Mutating a minibinder against a bacterial sulfotransferase

The target is a bacterial protein of the sulfotransferase family, or possibly one domain of it.

Target sequence: MKTRKVFCLGFQKTGTSSLGLALEKLGYRVAGYYQFRDYGKNFDTTWDDLRDRALATAQDFDAAQDTPWPLLYRDLDTAFPGSRFIHITRARDAWIDSARKDFADHPNAIHQLIYGSPYPLGHEEAWLARYDRHNAEVQAYFADRPDDFISLDLNKGEVNWTNLCRFLGDPEPGLPWPHANTRRVKSLKMKYYRMLNRLGLQA

Starting minibinder, 77 residues: MTKEELEELKEYFRLIVKLDNGEPLTDEKREKLKERFAGKVFGPEMTDEELDEVYDELDAKDLEDLYSEEELKAIKK

Computed backbone of the complex, before any changes:
């Protein structure tokens, strides 16, 4: 049982899913987007709805990552004193490319609340502006609290067991860093092997 | 993987989807595709790392062409 909660403040598409898996390997029960999935198609959703859901959800979990958790850091900090916060950054061009690829023009109500548009295609400037602002605001908010906050740059390789475990005070588990994309790799591997089979080639 | 090699691999993935949807594959076309495939960097096995990199290079149109909505939900959660 963990005594201090851990909240990931990196936006979606910055490697937070791998961090979530790493936290699970360390014994944290991790919440994510799944607890908010019902709001994604409900454009009447408000920030109060998301805040109330997050505060209720966090009672039953040790950690959280993914949308909308990073936006709620002030509320989480207030409600759960002694919590630790892990920020992940990614180069802005790589971030927006990843967001555009995954979300395209598919509307999501939570994205509307965060970015001011329900999808990134054709709205990249607004998405980037919000991304940049979030990263700056989070760092400013926690500027004098190094025991409670760490910022890790994905592109510099800082999202790793050494940095995570030093920050949390947990022993390193002796495992490779988790790869959250196992399902996507498996999906392409299936297509690749079906291609080999249809062409009469064997692995 | 070069950009050209990546685009060719995407064509093969699109082909598999079409074949699964009932498009015919003649013996002549199969043999030409086998010959072309065998001469490529992405031989009979690709590593998990190579496949992960390929996935990162799929744009929204690629994803729509290669996956059903149900499959994408399972991948993205």
């Amino acid at each position: 049982m963990k005594t201090r909660k851990v909240f990931c403040l990196g936006f979606q598409k910055t490697g937070t899913s791998s961090l979530g898996l790493a936290l699970e390997k360390l014994g944290y029960r991790v919440a994510g987007y799944y607890q908010f999935r019902d709001y994604g198609k409900n454009f009447d959703t408000t920030w109060d709805d998301l805040r109330d859901r997050a505060l209720a959800t966090a009672q039953d979990f040790d950690a959280a990552q993914d949308t909308p958790w990073p936006l709620l850091y002030r509320d989480l900090d207030t409600a759960f004193p002694g919590s630790r916060f892990i920020h992940i950054t990614r180069a802005r061009d790589a971030w927006i490319d990843s967001a555009r690829k995954d979300f395209a023009d598919h509307p999501n109500a939570i994205h509307q609340l965060i970015y001011g548009s329900p999808y990134p295609l054709g709205h990249e400037e607004a998405w980037l502006a919000r991304y940049d602002r979030h990263n700056a605001e989070v760092q400013a908010y926690f500027a004098d609290r190094p025991d409670d906050f760490i910022s890790l740059d994905l592109n510099k390789g800082e999202v790793n067991w050494t940095n995570l475990c030093r920050f949390l005070g947990d022993p390193e588990p002796g495992l490779p860093w988790p790869h959250a994309n196992t399902r996507r790799v498996k999906s392409l591997k299936m297509k690749y092997y079906r291609m080999l089979n249809r062409l009469g080639l064997q692995a | 993987m070069t950009k050209e090699e990546l685009e060719e691999l995407k064509e093969y993935f699109r082909l598999i989807v079409k074949l699964d949807n009932g498009e015919p594959l003649t013996d002549e076309k199969r043999e030409k595709l086998k010959e072309r495939f065998a001469g490529k960097v992405f031989g009979p096995e690709m590593t998990d790392e190579e496949l992960d990199e390929v996935y990162d290079e799929l744009d929204a149109k690629d994803l729509e062409d290669l996956y059903s909505e149900e499959e994408l939900k399972a991948i993205k959660k």

The starting site centres on the target's helical stretch from R183 to L199, where basic side chains surround the hydrophobic L188, Y192 and M195. Every structure and binding outcome here comes from computation, not from measurement. All mutations are in the binder, and each mutant is built from and compared with the running best, initially the starting design.

1. Binder Y12 rests on target M195, and L51 on target V185 and K189. E71 grazes target K191, and the backbone of A74 hydrogen-bonds to target R183. Is Y12H+L51K+E71A+A74I harmful or helpful to the complex? Result: Predicted to be harmful. No reliable pose emerges, though lysine at 51 might be repelled by target K189.

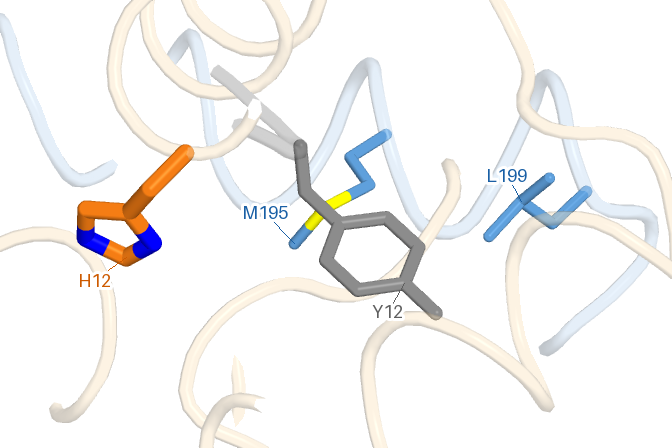
Y12H overlaid on the earlier pose near target M195 and L199, with the old side chain gray, the new one orange and target residues blue. Dashes in these pictures mark polar contacts in a single prediction; the description keeps to bonds found in a majority of the models.

2. Binder K34 lies against target L199 and L201, and A60 against target A104. M46 has no lasting partner, and K73 sits near the like-charged target K41. True or false: K34F+M46E+A60Y+K73Y would favor binding? Result: False; it is predicted to disfavor binding. Removing a possible repulsion is not enough here, and the pose is too uncertain to show why.

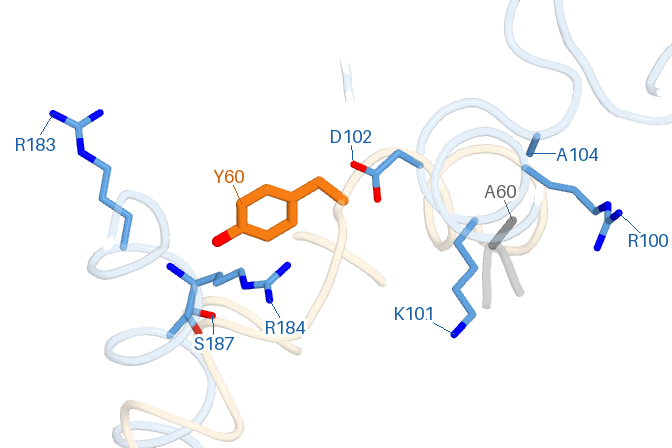
A60Y overlaid on the earlier pose, near target K101, D102, A104 and R184.

3. Binder D20 forms salt bridges with target R194 and R198, while E45 has no steady contact. V54 touches target L188, and I75 target R183, R184 and S187. Which word fits the binding of D20N+E45Y+V54M+I75W, stronger or weaker? Result: Stronger, as modelled, and this becomes the running best. In a shifted pose, N20 hydrogen-bonds to the target backbone at K191 and M195. M54 and W75 keep their predecessors' partners, W75 adding a backbone hydrogen bond to target R184, and Y45 stays unengaged. Unlike aspartate, asparagine can donate side-chain hydrogen bonds, which may help, but no mutation is isolated.

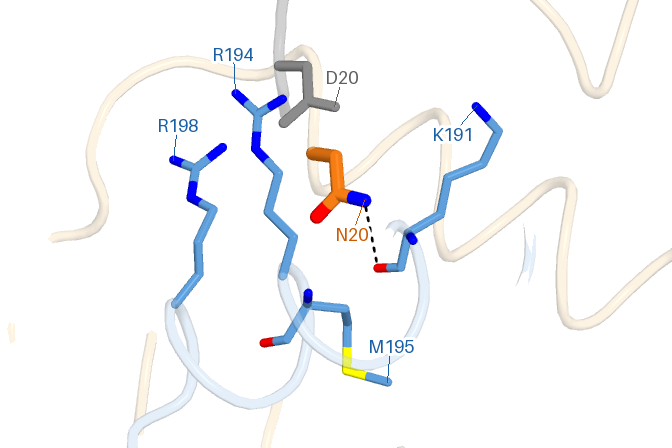
D20N beside target K191, R194, M195 and R198, with the old binder overlaid on the new pose.

4. Binder N20 holds the target backbone, and P24 brushes target R198. D48 pairs with target K189 near the like-charged target E24, and D52 hydrogen-bonds to target N181. Weaker or stronger: the binder with N20W+P24Q+D48F+D52H? Result: Much weaker, by prediction. Lost polar contacts are a plausible cause, though there is no dependable pose to inspect.

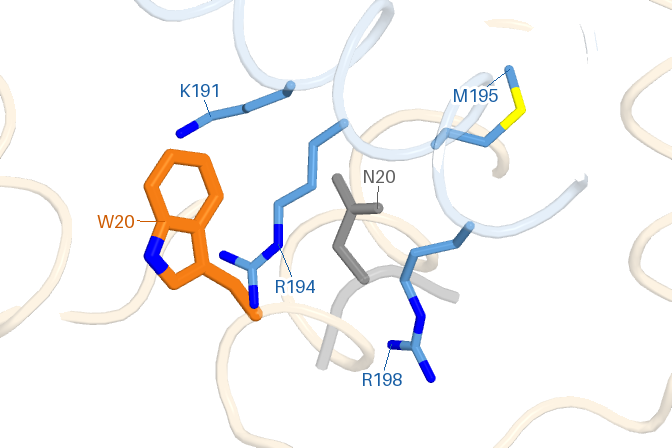
N20W overlaid on the earlier pose, beside target K191, R194, M195 and R198.

5. Binder V17 touches target K191, and L51 target V185 and K189. D48 and E49 form salt bridges with target K189 and K25, respectively. How might V17Q+D48Y+E49M+L51V affect recognition of the target? Result: Predicted recognition suffers. The pose is unresolved, but neither salt bridge can survive these uncharged replacements, which may contribute.

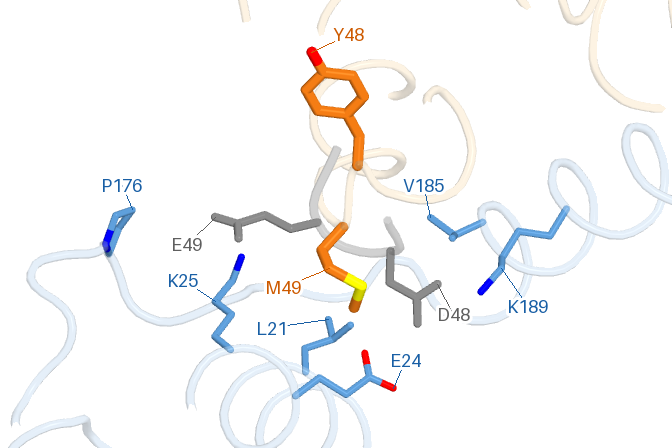
D48Y and E49M overlaid on the earlier pose, near target E24, K25, V185 and K189.

6. Besides its hydrogen bonds, binder N20 fits against target R194 and M195. Does N20W alone gain or lose affinity? Result: It loses a great deal of predicted affinity, with no trustworthy pose. The bulky indole probably cannot fit where the small amide reaches the target backbone. This mutation could by itself account for mutant 4.

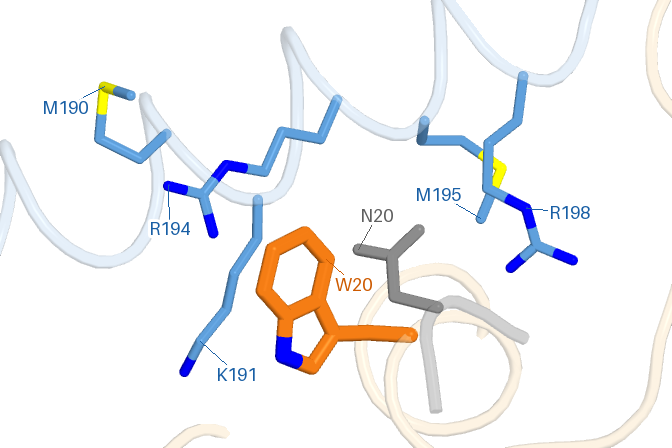
N20W beside target K191, R194, M195 and R198.

7. Binder L19, G22 and R30 all hydrogen-bond with target R198; L19 also touches target M195 and L199, and R30 the latter. E71 bonds to target S187 and K191. Does L19Q+G22A+R30M+E71D harm or help the complex? Result: It is computed to be very harmful. No clear pose remains, but disturbing the cluster around target R198 is one possible cause.

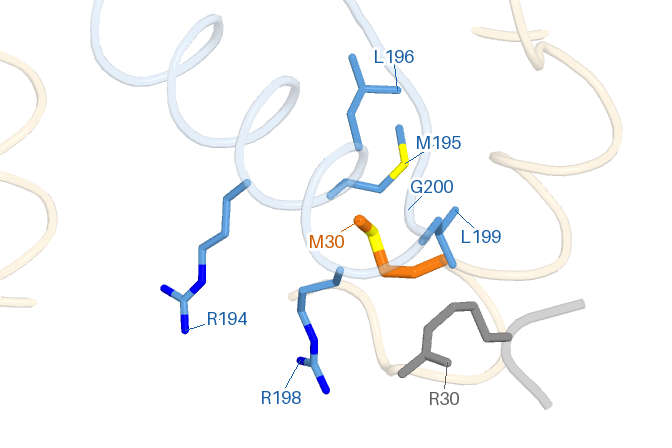
R30M overlaid on the earlier pose, near target M195, R198 and L199.

8. Binder L66 only skims target K191. True or false: L66F would favor binding? Result: False; modelled binding worsens, and the pose is uncertain. So slight a contact does not explain the loss, although a rigid ring may fit this spot less well than leucine.

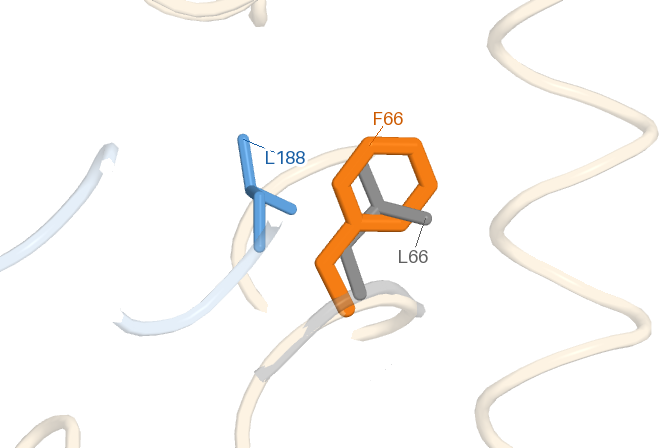
L66F overlaid on the earlier pose, near target L188.

9. Binder E49 pairs with target K25, and D52 hydrogen-bonds to target N181. P44 and E53 have no stable partners. Is stronger or weaker the word for P44L+E49R+D52N+E53L? Result: Far stronger in prediction, and all four mutations carry forward. The pose shifts. R49 forms a salt bridge with target E24, hydrogen-bonds to the backbone of target V30, and lies along target S17, G20, L21 and Q65. N52 bonds to the backbone of target A180, both N52 and L53 touch target L21, and L44 grazes target Y192. The binder's N-terminal end also reaches target Y34. Shedding three acids probably suits a patch containing a glutamate and a leucine, though the credit belongs to the set.

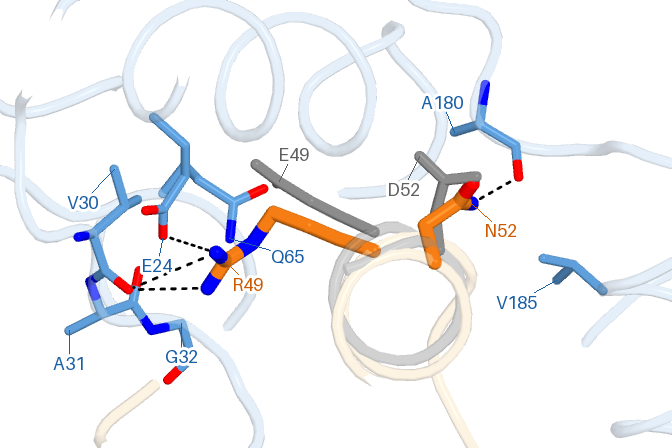
E49R and D52N near target E24, V30, Q65 and A180, with the old binder overlaid on the new pose.

10. Binder M1 now touches target Y34, and Y45 target Y33, F103 and H111. N20 retains its bonds to the target backbone, and Y67 meets target R184, L188 and K191. Weaker or stronger with M1A+N20W+Y45F+Y67W? Result: Predicted to be much weaker, without a reliable pose. N20W is damaging alone in mutant 6, so this says little about its companions.

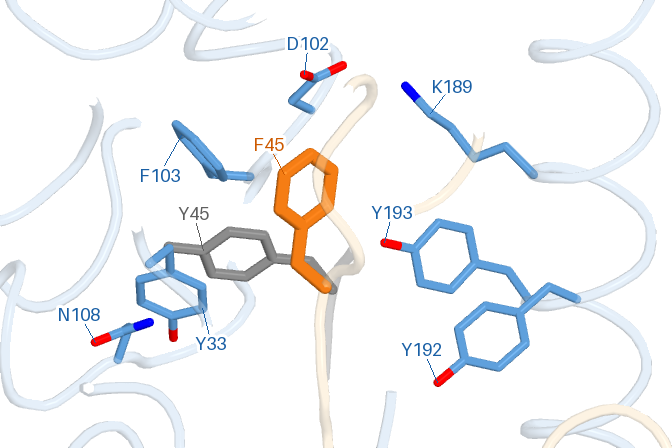
Y45F among target Y33, F103, N108 and Y192.

11. Binder Y12 no longer has a steady target contact. What would Y12E do to recognition? Result: Computed recognition improves greatly, making this the running best. E12 itself only brushes target R37, but binder F37 gains contact with target Y192, V41 with target H106, and F42 with target K189. Some contacts go, including the salt bridge from binder E8 to target R37. The gain belongs to this mutation, perhaps through attraction to a basic surface and resettled packing elsewhere.

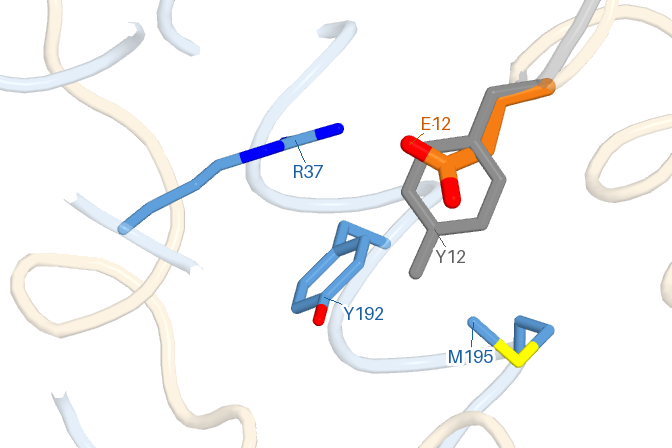
Y12E near target R37, Y192 and M195.

12. Binder L19 meets target M195 and R198, and R49 pairs with target E24. L66 skims target K191, and W75 covers target R183, R184 and S187. Does L19D+R49E+L66F+W75L gain or lose affinity? Result: It loses heavily in predicted affinity, and its pose is unclear. Reversing the charge beside target E24 is a suspect, but L66F is already unfavorable alone.

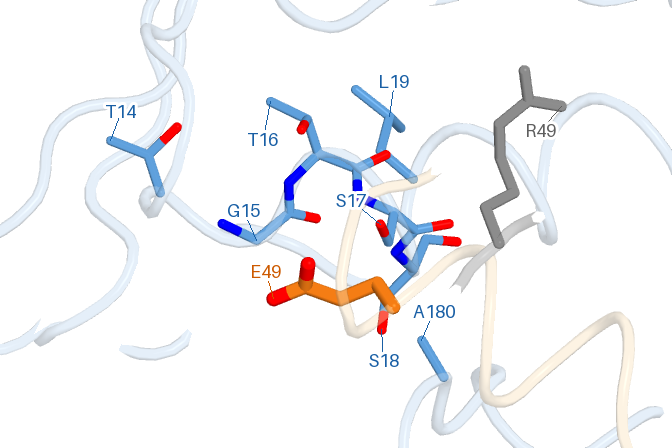
R49E overlaid on the earlier pose, near target T16, S17, S18 and A180.

13. Binder F42 nestles against target K189, Y192 and Y193, while T47 grazes target S17, Y33 and D66. E71 bonds to target S187 and K191, and W75 covers target R183, R184 and S187. Is F42W+T47F+E71T+W75Y harmful or helpful? Result: Harmful, as modelled. W42 touches target R37 instead, T71 disengages, and Y75 loses target S187. F47 gains packing with target Y33, Y34 and R37, apparently too little to compensate.

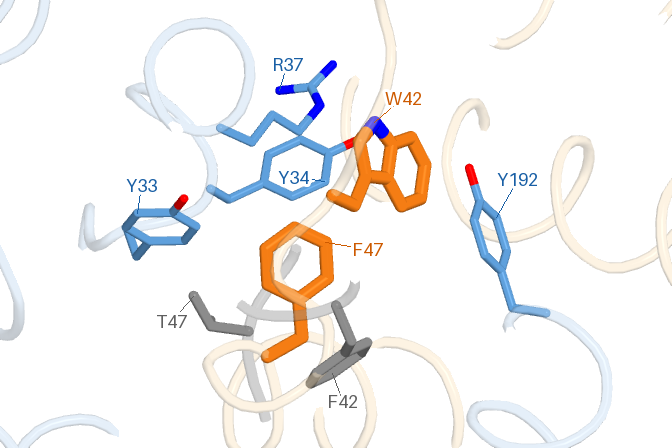
F42W and T47F near target Y33, Y34, R37 and Y192, with the old binder overlaid on the new pose.

14. The backbone of binder A38, in a loop, hydrogen-bonds to target K41. True or false: A38V would favor binding? Result: False; binding is expected to weaken. V38 trades that bond for contact with target L201, and binder K40 and L44 lose backbone hydrogen bonds too. Branched valine may distort the loop at a cost that new packing cannot repay.

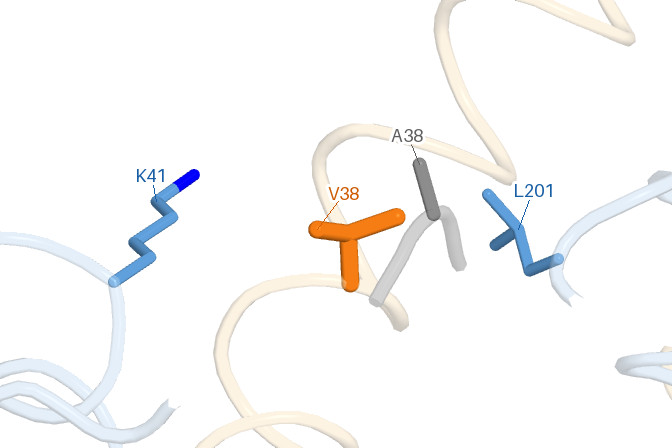
A38V with target K41 and L201.

15. Binder L66 still makes only glancing contact with target K191. Which describes binding with L66Y, stronger or weaker? Result: Far weaker, by prediction. Y66 merely brushes target L188 and K191, while binder N52 loses target V185 and M54 loses target L188. Taken with L66F, this suggests that an aromatic ring here upsets neighbouring packing.

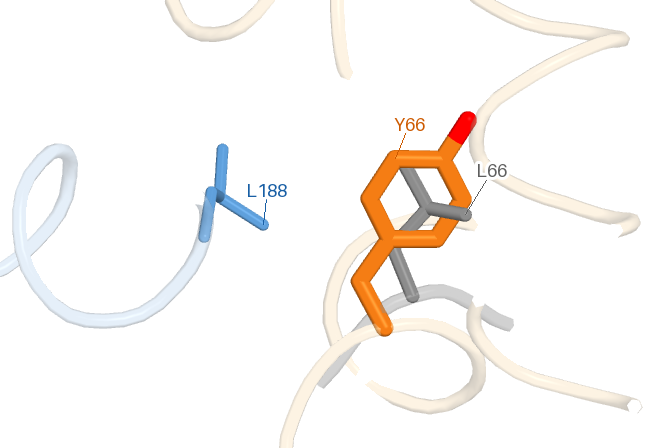
L66Y near target L188.

16. Binder E8 hydrogen-bonds to target Y34, which L9 grazes. F13 rests on target L188, and Y45 bonds to target R37 while touching target Y192. Weaker or stronger with E8M+L9V+F13M+Y45V? Result: Computed to be much weaker. M8 only grazes target Y34, and V9, M13 and V45 lie against target Y34, L188 and Y192, respectively. The hydrogen bonds from positions 8 and 45 vanish, and hydrophobic contact may be a poor substitute.

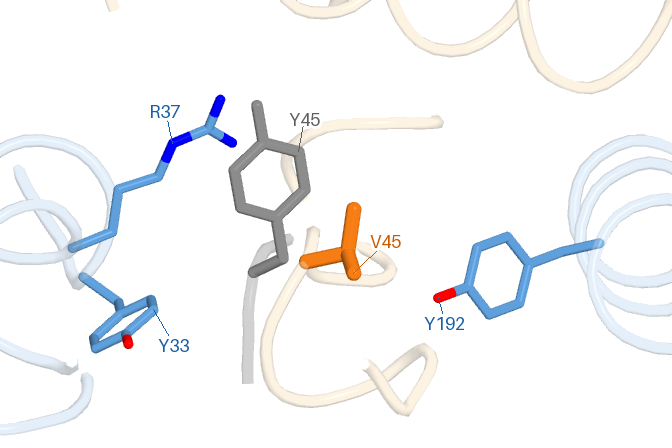
Y45V near target Y33, R37 and Y192.

17. Binder M1 and E50 touch target Y34 and bond to the target backbone. L19 meets target M195 and R198, and R30 target L199. How would M1Y+L19F+R30L+E50K change recognition? Result: Predicted recognition suffers badly. In a shifted pose, F19 spreads over target M195, R198 and L199, and L30 keeps its partner. However, Y1 and K50 disengage, and binder E5 loses target Y34 and Q35. Releasing that patch probably outweighs the added packing.

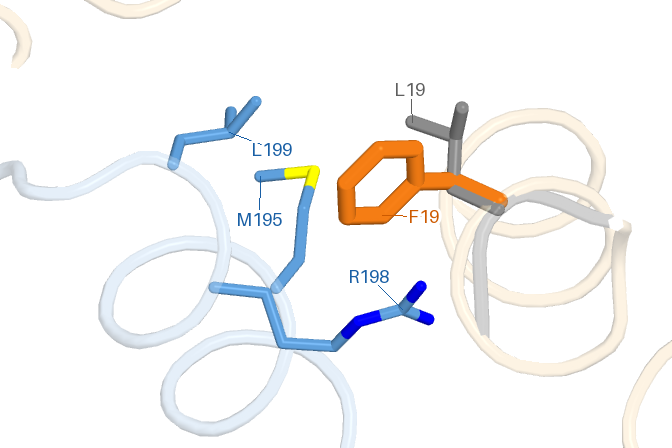
L19F near target M195, R198 and L199, with the old binder overlaid on the new pose.

The best design overall is mutant 11, carrying Y12E+D20N+P44L+E45Y+E49R+D52N+E53L+V54M+I75W. It is predicted to bind far better than the start, with a confidently modelled interface.

Final sequence: MTKEELEELKEEFRLIVKLNNGEPLTDEKREKLKERFAGKVFGLYMTDRELNLMYDELDAKDLEDLYSEEELKAWKK

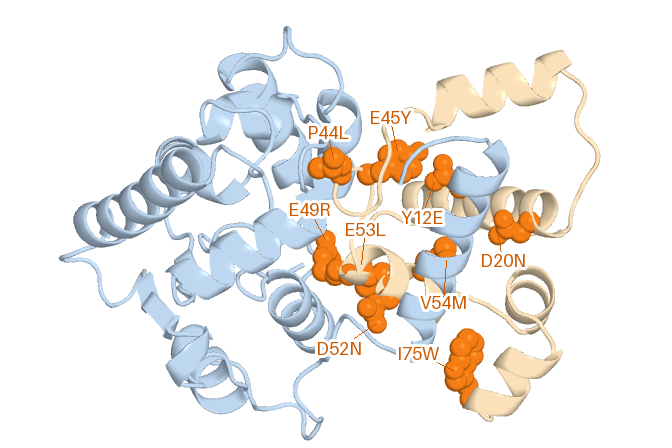
The whole final complex, with the target pale blue, the binder pale orange and side chains that differ from the start as orange spheres.

What does this target want? Along its R183 to L199 stretch, the predictions favor hydrophobic binder side chains: F13, L51 and M54 on target L188; I16, L19 and F37 on target M195; F42 on target Y192; and W75 across target R183 and R184. Polar anchors accompany them, with a small amide at binder 20 reaching the target backbone, and acids at 48 and 71 pairing with target K189 and K191.

Beyond that stretch, they favor binder R49, N52 and L53 together around target L21, E24 and A180, along with L44 against target F103 and H106, Y45 against target R37, and M1, E5, E8 and E50 around target Y34. These preferences rest largely on modelled contacts and grouped mutations, whereas the advantage of glutamate over tyrosine at binder 12 is isolated.

The clearest things to avoid, each predicted to weaken binding alone, are tryptophan at binder 20, valine at 38, and phenylalanine or tyrosine at 66. Positions that hardly touch the target, such as 12 and 66, need as much care as those that carry the interface.